# Fitting a nanobody to a bacterial plasmid stabilization protein

How does a binder cover an oily patch that has charges around it? Nonpolar side chains favor close packing away from water, while charged ones need water or a polar partner. A mostly helical site on this target, a bacterial plasmid stabilization system protein, presents both kinds.

Target sequence: MPRIVQRVAARDDLIEHFVYLAENAGLDVAERFLANAEISFNALGEQPMLGVALALRHPELIGLRKWRVKDFDNYLIFYQPRLDCVSIVRVLHGAQDWLRVLET

Starting nanobody (VHH): QLQLVESGGGLVQAGGSLRLSCTASGRALTMGWFRQGPGKEREFVARILVVFGFTYYADSVKGRFTISRDNAKNTLYLQMNSLKSEDTAVYYCAADKRIVGDDVEKYDSWGKGTRVTVSS

Modelled complex:
């Protein structure tokens, strides 16, 4: 069974988005976001090649792929398939300059 | 405010283990354990972000203490292994309806505490 590993920055991203959604859209929306993020992570664990490959030059970003959070089209999962797991690198909002965030 | 009731404190020899429990009357987004040693201020021990399952520990207890939660029983636990004399304190369960950090001042719900004494 494929294992999902969330990097510290991805965990922090999830917390930040949860707080934002709870404050601005309601607790029920924030909880649905987290539940749907987990569904999306599991789907990537089952099929790591679902997302779009980004072909970035930065050495730490080789193999990075992008996928949307289920039903939250503006939230993007950045992940790297690995031999025995899927590494969740970041979860970022599509309106932010996520390419710059990823390369810093 | 939530009602929080701790149990499981007692006297234990250094190197021993104890498990603390805290039953909550309602839902919180952050639950944690704090402690107050003799003549000291209340300090952070561990917390869990309930919806995420993320856990955080004070440096002094990492690797020795484990925080966990039983969703069905709405009960928070603190497994304390490899106890030292400096772990002697009254242990308090704390909770907040928001996501909060390590600061005592951020928690609006508290238990009455359970005493842990670690003898040499």
């Amino acid at each position: 069974m494929p294992r999902i590993v969330q990097r510290v920055a991805a965990r922090d991203d999830l917390i930040e988005h949860f707080v934002y959604l709870a404050e601005n859209a309601g607790l029920d929306v924030a909880e649905r976001f987290l539940a749907n993020a987990e569904i999306s992570f599991n789907a990537l664990g089952e099929q790591p090649m679902l997302g779009v490959a980004l072909a970035l030059r930065h050495p730490e970003l080789i193999g990075l792929r992008k996928w949307r959070v289920k039903d939250f089209d503006n939230y993007l999962i950045f992940y790297q398939p690995r031999l025995d797991c899927v590494s969740i690198v970041r979860v970022l909002h599509g309106a932010q300059d996520w390419l710059r965030v990823l390369e810093t | 405010q939530l009602q929080l009731v701790e149990s499981g404190g007692g006297l234990v020899q250094a190197g021993g283990s104890l498990r603390l429990s805290c039953t909550a009357s309602g839902r919180a987004l952050t639950m944690g354990w704090f402690r107050q040693g003799p003549g000291k201020e209340r300090e952070f021990v561990a917390r869990i972000l309930v919806v995420f399952g993320f856990t955080y520990y004070a440096d002094s207890v990492k690797g020795r203490f484990t925080i966990s939660r039983d969703n069905a029983k709405n009960t928070l636990y603190l497994q304390m292994n490899s106890l030292k004399s400096e772990d002697t304190a009254v242990y308090y369960c704390a909770a907040d309806k928001r996501i909060v950090g390590d600061d005592v001042e951020k928690y609006d719900s508290w238990g009455k505490g359970t005493r842990v004494t670690v003898s040499s």

Numbering is sequential along each chain and follows no antibody scheme. All structures and binding outcomes here are computed, not measured in the lab.

At the start, binder L49, V51, F52, F54 and I99 cover a patch formed by target R11, L14, I15, F18, V19 and L34. Every edit is made to the parent, the best binder design so far.

## Design 1: V51->A

Binder V51 rests against target F18 and L34. Could V51->A give the binder a tighter hold on the target?

Prediction: Yes, a tighter hold is expected, and this design becomes the parent. A51 keeps the contact with target F18 and gives up L34. Valine's branch next to the backbone may fit awkwardly here, though the contacts alone do not explain the gain.

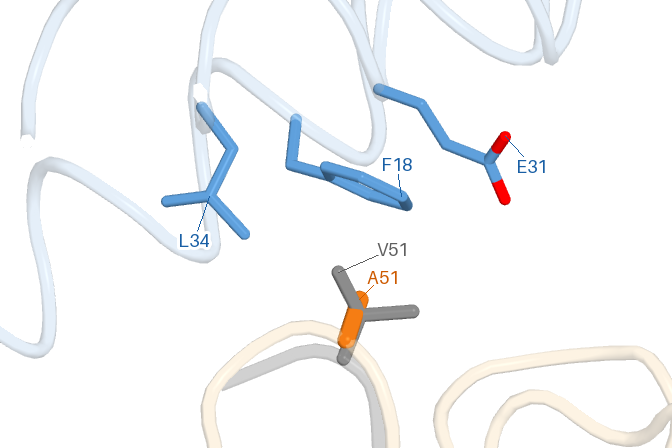
V51->A, with the old side chain in gray, the new one in orange, and target F18, E31 and L34 in blue. The close-ups each come from a single predicted structure, whose polar contacts are dashed; the text goes by what most predictions agree on, which may be fewer bonds.

## Design 2: L49->Y and F52->M

Binder L49 touches target I15, while F52 spans target L14, I15, F18 and L34. True or false: the L49->Y, F52->M variant would outperform the parent in binding.

Prediction: False, it would underperform, so the parent stays. Y49 still meets target I15, but M52 misses target L14, and binder I99 loses target I15. Flexible methionine may fill the patch less well than a ring, although either edit could be responsible.

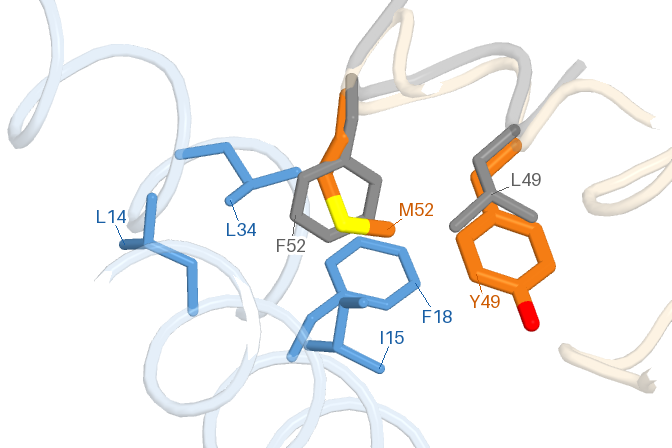
F52->M and L49->Y beside target L14, I15, F18 and L34.

## Design 3: F54->Y

Binder F54 lies against target R11 and I15. Is the F54->Y variant, with its added hydroxyl, an improvement over the parent?

Prediction: No, it is a large step backward in modelled binding and is dropped. Y54 keeps both contacts and hydrogen-bonds to target Q6, but the binder shifts and its L29 leaves target F18. The new bond may not repay that rearrangement.

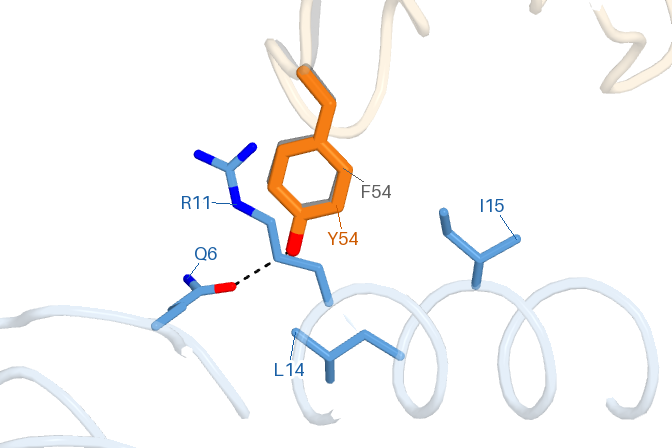
F54->Y beside target Q6, R11, L14 and I15.

## Design 4: V100->I and G101->R

Neither binder V100 nor G101 touches the target consistently. What do V100->I and G101->R do to binding?

Prediction: They strengthen computed binding, and both are carried forward. R101 forms a salt bridge with target D12 and leans on target I15, which binder I99 releases. I100 finds no lasting partner. Arginine plausibly helps by combining a nonpolar stem with a positive tip, but this design does not separate the edits.

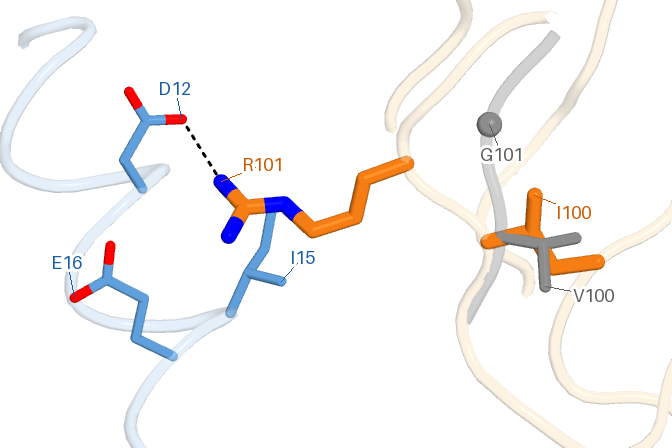
G101->R and V100->I with target D12, I15 and E16.

## Design 5: R27->T and F54->D

Binder R27 forms a salt bridge with target E31, and F54 covers target R11 and I15. Could R27->T with F54->D tighten the hold?

Prediction: No, a far looser hold is expected, and the parent stays. The binder cannot be placed reliably, so its new contacts are unknown. Removing a charge pair and putting a carboxylate by a nonpolar surface could each be costly.

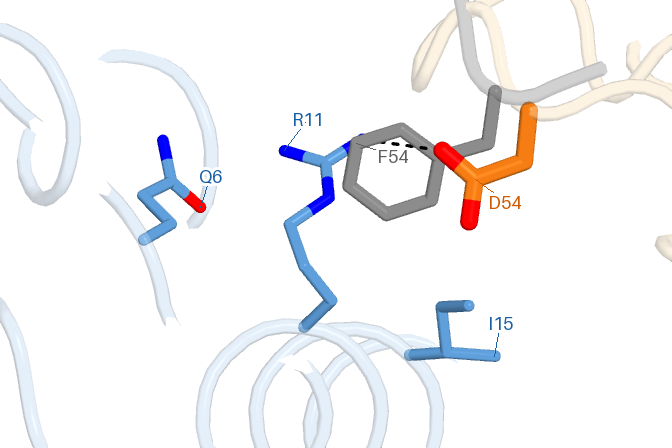
F54->D with target Q6, R11 and I15.

## Design 6: F54->D and R101->Y

Binder F54 touches target R11 and I15, while R101 pairs with target D12 and also meets I15. True or false: the F54->D, R101->Y variant would bind better than the parent.

Prediction: False, it would fall far short and is discarded. No dependable pose emerges. Aspartate at 54 is a suspect again, but both designs containing it also remove a salt-bridging arginine.

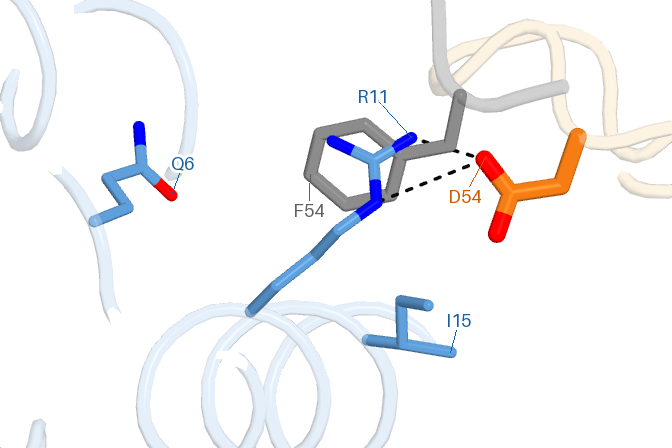
F54->D with target Q6, R11 and I15.

## Design 7: A51->P and F54->Y

Binder A51 touches target F18, and F54 meets target R11 and I15. Is the A51->P, F54->Y variant an improvement?

Prediction: No, its modelled binding is on par, and the parent stays. Both positions keep their contacts, and Y54 adds a hydrogen bond to target Q6. Binder L29 loses target F18, and R101 loses its bridge to target D12. Gains and losses may roughly cancel.

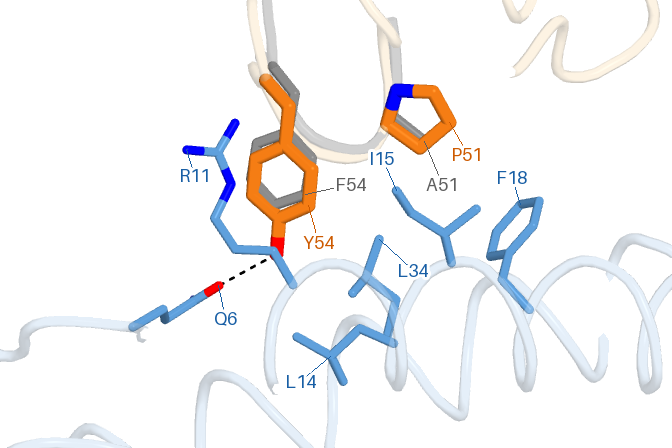
F54->Y and A51->P with target Q6, R11, L14, I15, F18 and L34.

## Design 8: L29->I and Y56->F

Binder L29 nestles against target F18 and L27, while Y56 only grazes target I15. What do L29->I and Y56->F do to binding?

Prediction: They greatly weaken computed binding, and neither is kept. Moving a branch point and removing a hydroxyl look conservative, yet the binder's placement becomes uncertain, leaving no contacts to explain the loss.

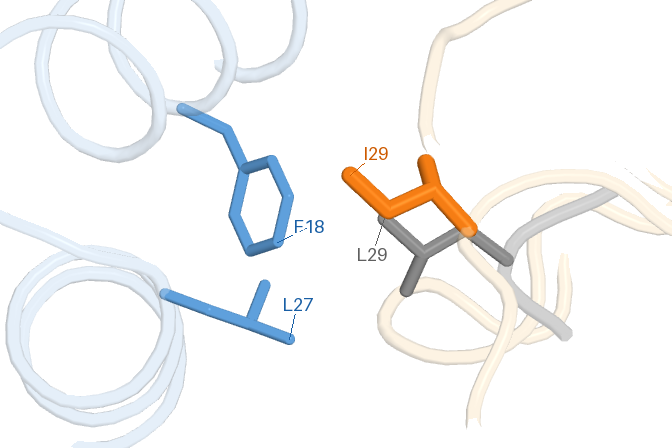
L29->I with target F18 and L27.

## Design 9: A51->V and F52->L

Binder A51 meets target F18, and F52 spans target L14, I15, F18 and L34. Could A51->V with F52->L give a tighter hold?

Prediction: No, the expected hold is much looser, and the parent stays. V51 regains target L34, but L52 misses target F18. Losing the contact between two aromatic rings probably adds to the cost of undoing the first edit.

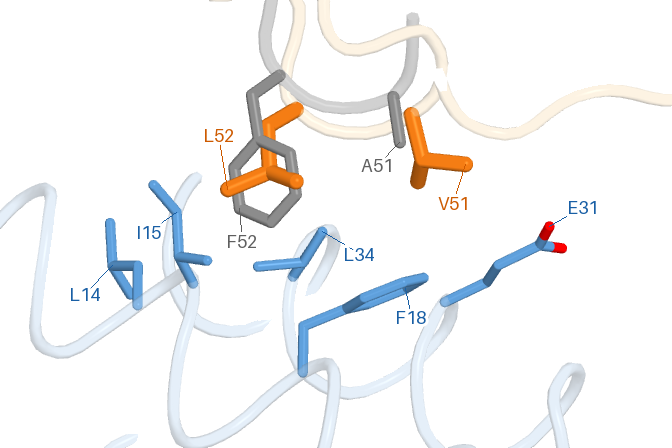
F52->L and A51->V with target L14, I15, F18, E31 and L34.

## Design 10: F54->Y and R101->G

Binder F54 lies on target R11 and I15, and R101 engages target D12 and I15. True or false: the F54->Y, R101->G variant would outperform the parent.

Prediction: False, it would bind far less well and is dropped. Y54 keeps its packing and bonds to target Q6, but G101 makes no stable contact. Losing arginine's charge and stem is a plausible cause, though the tyrosine could contribute.

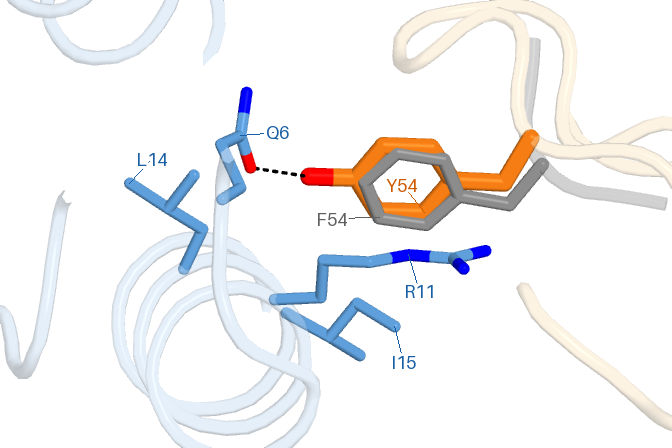
F54->Y with target Q6, R11, L14 and I15.

## Design 11: F52->W and R101->I

Binder F52 sits among target L14, I15, F18 and L34, while R101 reaches target D12 and I15. Is the F52->W, R101->I variant an improvement?

Prediction: No, it is a large step backward in modelled binding, so the parent stays. There is no trustworthy pose to inspect. Tryptophan may be too bulky, and isoleucine cannot form a salt bridge.

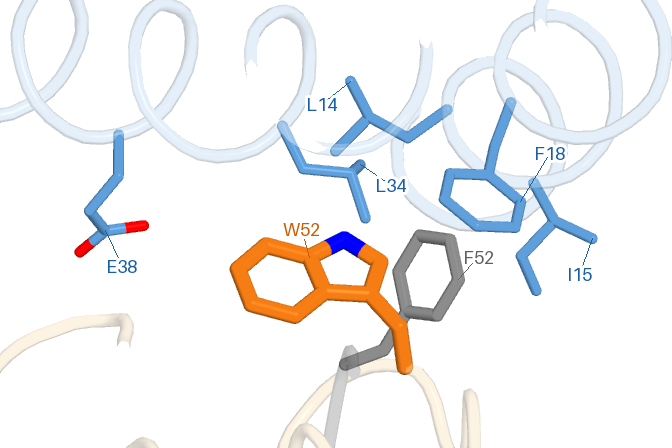
F52->W with target L14, I15, F18, L34 and E38.

## Design 12: F54->Y

Binder F54 contacts target R11 and I15, now in a parent carrying I100 and R101. What does F54->Y alone do to binding?

Prediction: Nothing notable. Computed binding holds steady, and the parent stays. Y54 retains both contacts and bonds to target Q6. Design 10 differs only in having glycine at 101, so R101 matters when Y54 is present. It may anchor the binder against the shift seen in design 3.

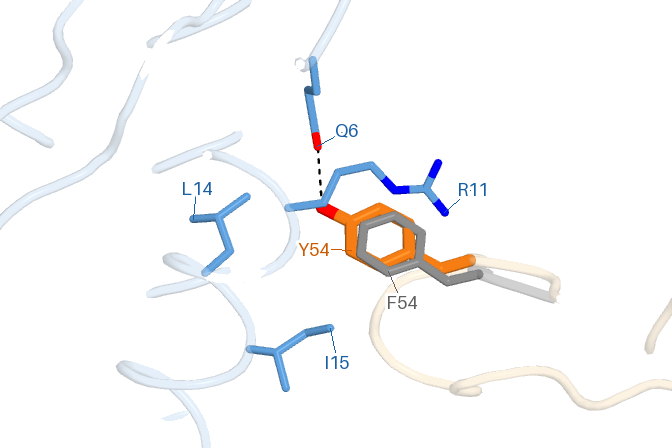
F54->Y beside target Q6, R11, L14 and I15.

## Design 13: F54->Y and Y56->F

Binder F54 covers target R11 and I15, and Y56 just brushes I15. Could F54->Y with Y56->F tighten the hold?

Prediction: No, a far looser hold is expected, and neither edit is kept. Y54 makes its usual contacts, but F56 has no lasting partner and binder R101 loses its bridge to target D12. Comparison with design 12 assigns the drop to Y56->F in this background. The hydroxyl may support the neighboring loops, since losing that bridge is tolerated in design 7.

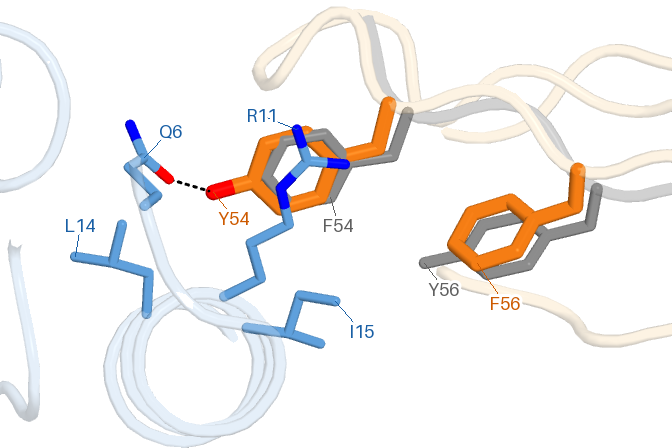
F54->Y and Y56->F with target Q6, R11, L14 and I15.

## Design 14: A51->L and F54->W

Binder A51 touches target F18, and F54 touches target R11 and I15. True or false: the A51->L, F54->W variant would outperform the parent.

Prediction: False, the two would tie, so the parent stays. L51 adds a contact with target E31, and W54 adds target L14. Both positions appear to have room for larger side chains, but the extra contact brings no predicted gain.

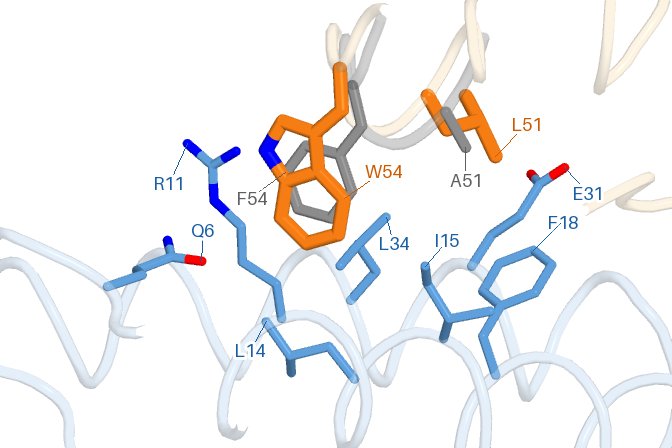
F54->W and A51->L with target Q6, R11, L14, I15, F18, E31 and L34.

## Design 15: F54->V and I99->L

Binder F54 rests on target R11 and I15, and I99 on target V19. Is the F54->V, I99->L variant an improvement?

Prediction: No, modelled binding takes a large step backward, and both edits are dropped. V54 only skims target R11 and I15, and L99 grazes target E23. The binder shifts: its L29 gains target A22, L49 loses target I15, and R101 loses target D12 and I15. Valine may be too short to replace the ring, though L99 could also drive the shift.

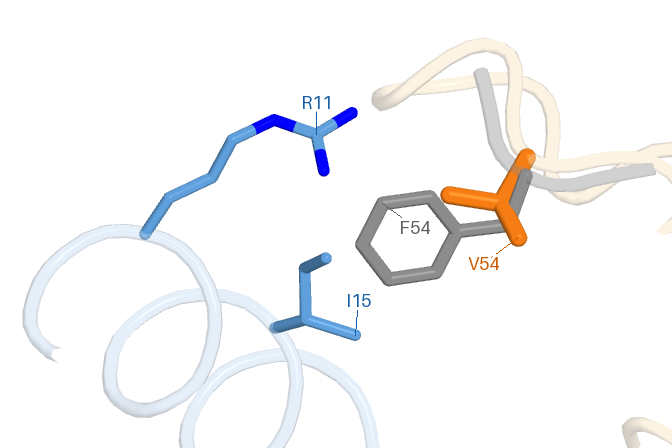
F54->V with target R11 and I15, the old binder laid onto the new pose.

## Design 16: A51->P and R98->K

Binder A51 touches target F18, while R98 has no regular partner on the target. What do A51->P and R98->K do to binding?

Prediction: They strengthen computed binding, and this design becomes the parent. P51 keeps target F18, and K98 makes no stable contact. Binder R101 gains a salt bridge to target E16, while L29 loses target F18. Proline may stiffen its loop, or lysine may reposition the loop carrying R101. Neither earns sole credit, especially as proline shows no advantage between designs 7 and 12.

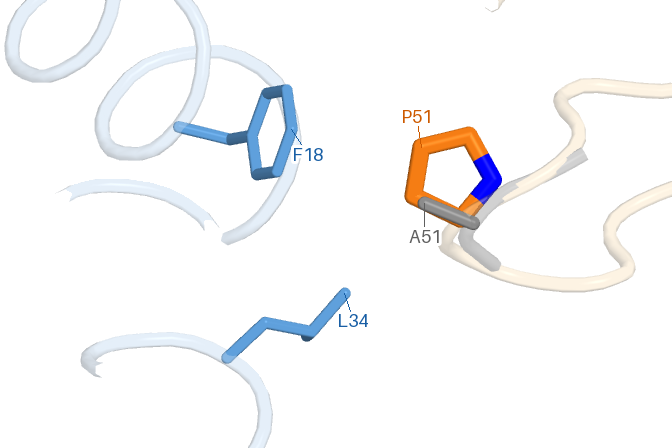
A51->P beside target F18 and L34.

## Design 17: F54->L

Binder F54 still lies against target R11 and I15. Could F54->L give a tighter hold?

Prediction: No, the expected hold is far looser, and the parent stays. No reliable placement emerges. Leucine is nonpolar too, so this single edit suggests that the site needs the broad, flat face of a ring.

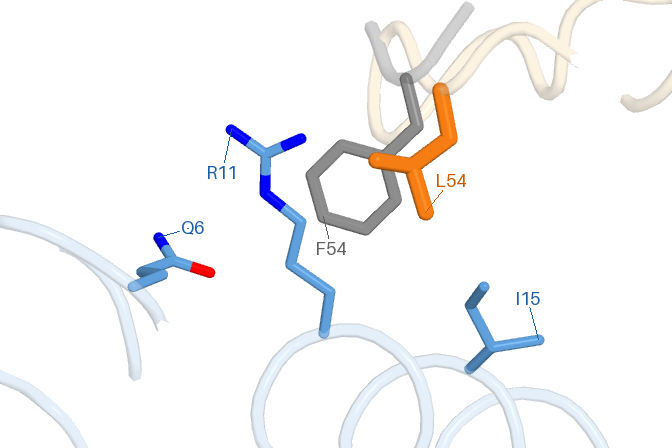
F54->L with target Q6, R11 and I15.

## The final design

Design 16 is the overall best, with far better predicted binding than the start. Its net edits are V51->P, R98->K, V100->I and G101->R.

Final sequence: QLQLVESGGGLVQAGGSLRLSCTASGRALTMGWFRQGPGKEREFVARILVPFGFTYYADSVKGRFTISRDNAKNTLYLQMNSLKSEDTAVYYCAADKKIIRDDVEKYDSWGKGTRVTVSS

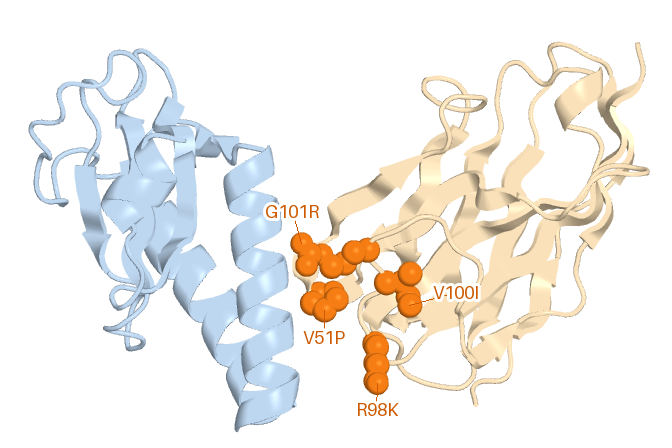
The final complex, with the target in pale blue, the binder in pale orange, and side chains that differ from the start as orange spheres.

## What this target wants

The predictions favor an aromatic core flanked by positive charges. In the confidently modelled final interface, binder F52 covers target L14, I15, F18 and L34, and F54 covers target R11 and I15. Binder L29, L49, P51 and I99 extend the nonpolar packing. Binder R27 pairs with target E31, while R101 lies on target I15 and pairs with target E16.

Phenylalanine is the safest choice at binder 52, although its replacements all come with a second edit. Position 54 favors a ring: tyrosine and tryptophan can match phenylalanine in designs carrying R101, while every design with leucine, valine or aspartate there is predicted to bind far worse. Position 51 accepts alanine, proline or leucine, with valine less favored.

The predictions also favor keeping arginine at binder 101 and tyrosine at 56, despite the latter's faint contact. They argue against trading these residues or the core rings away, and against assuming that an added hydrogen bond or a larger side chain will help.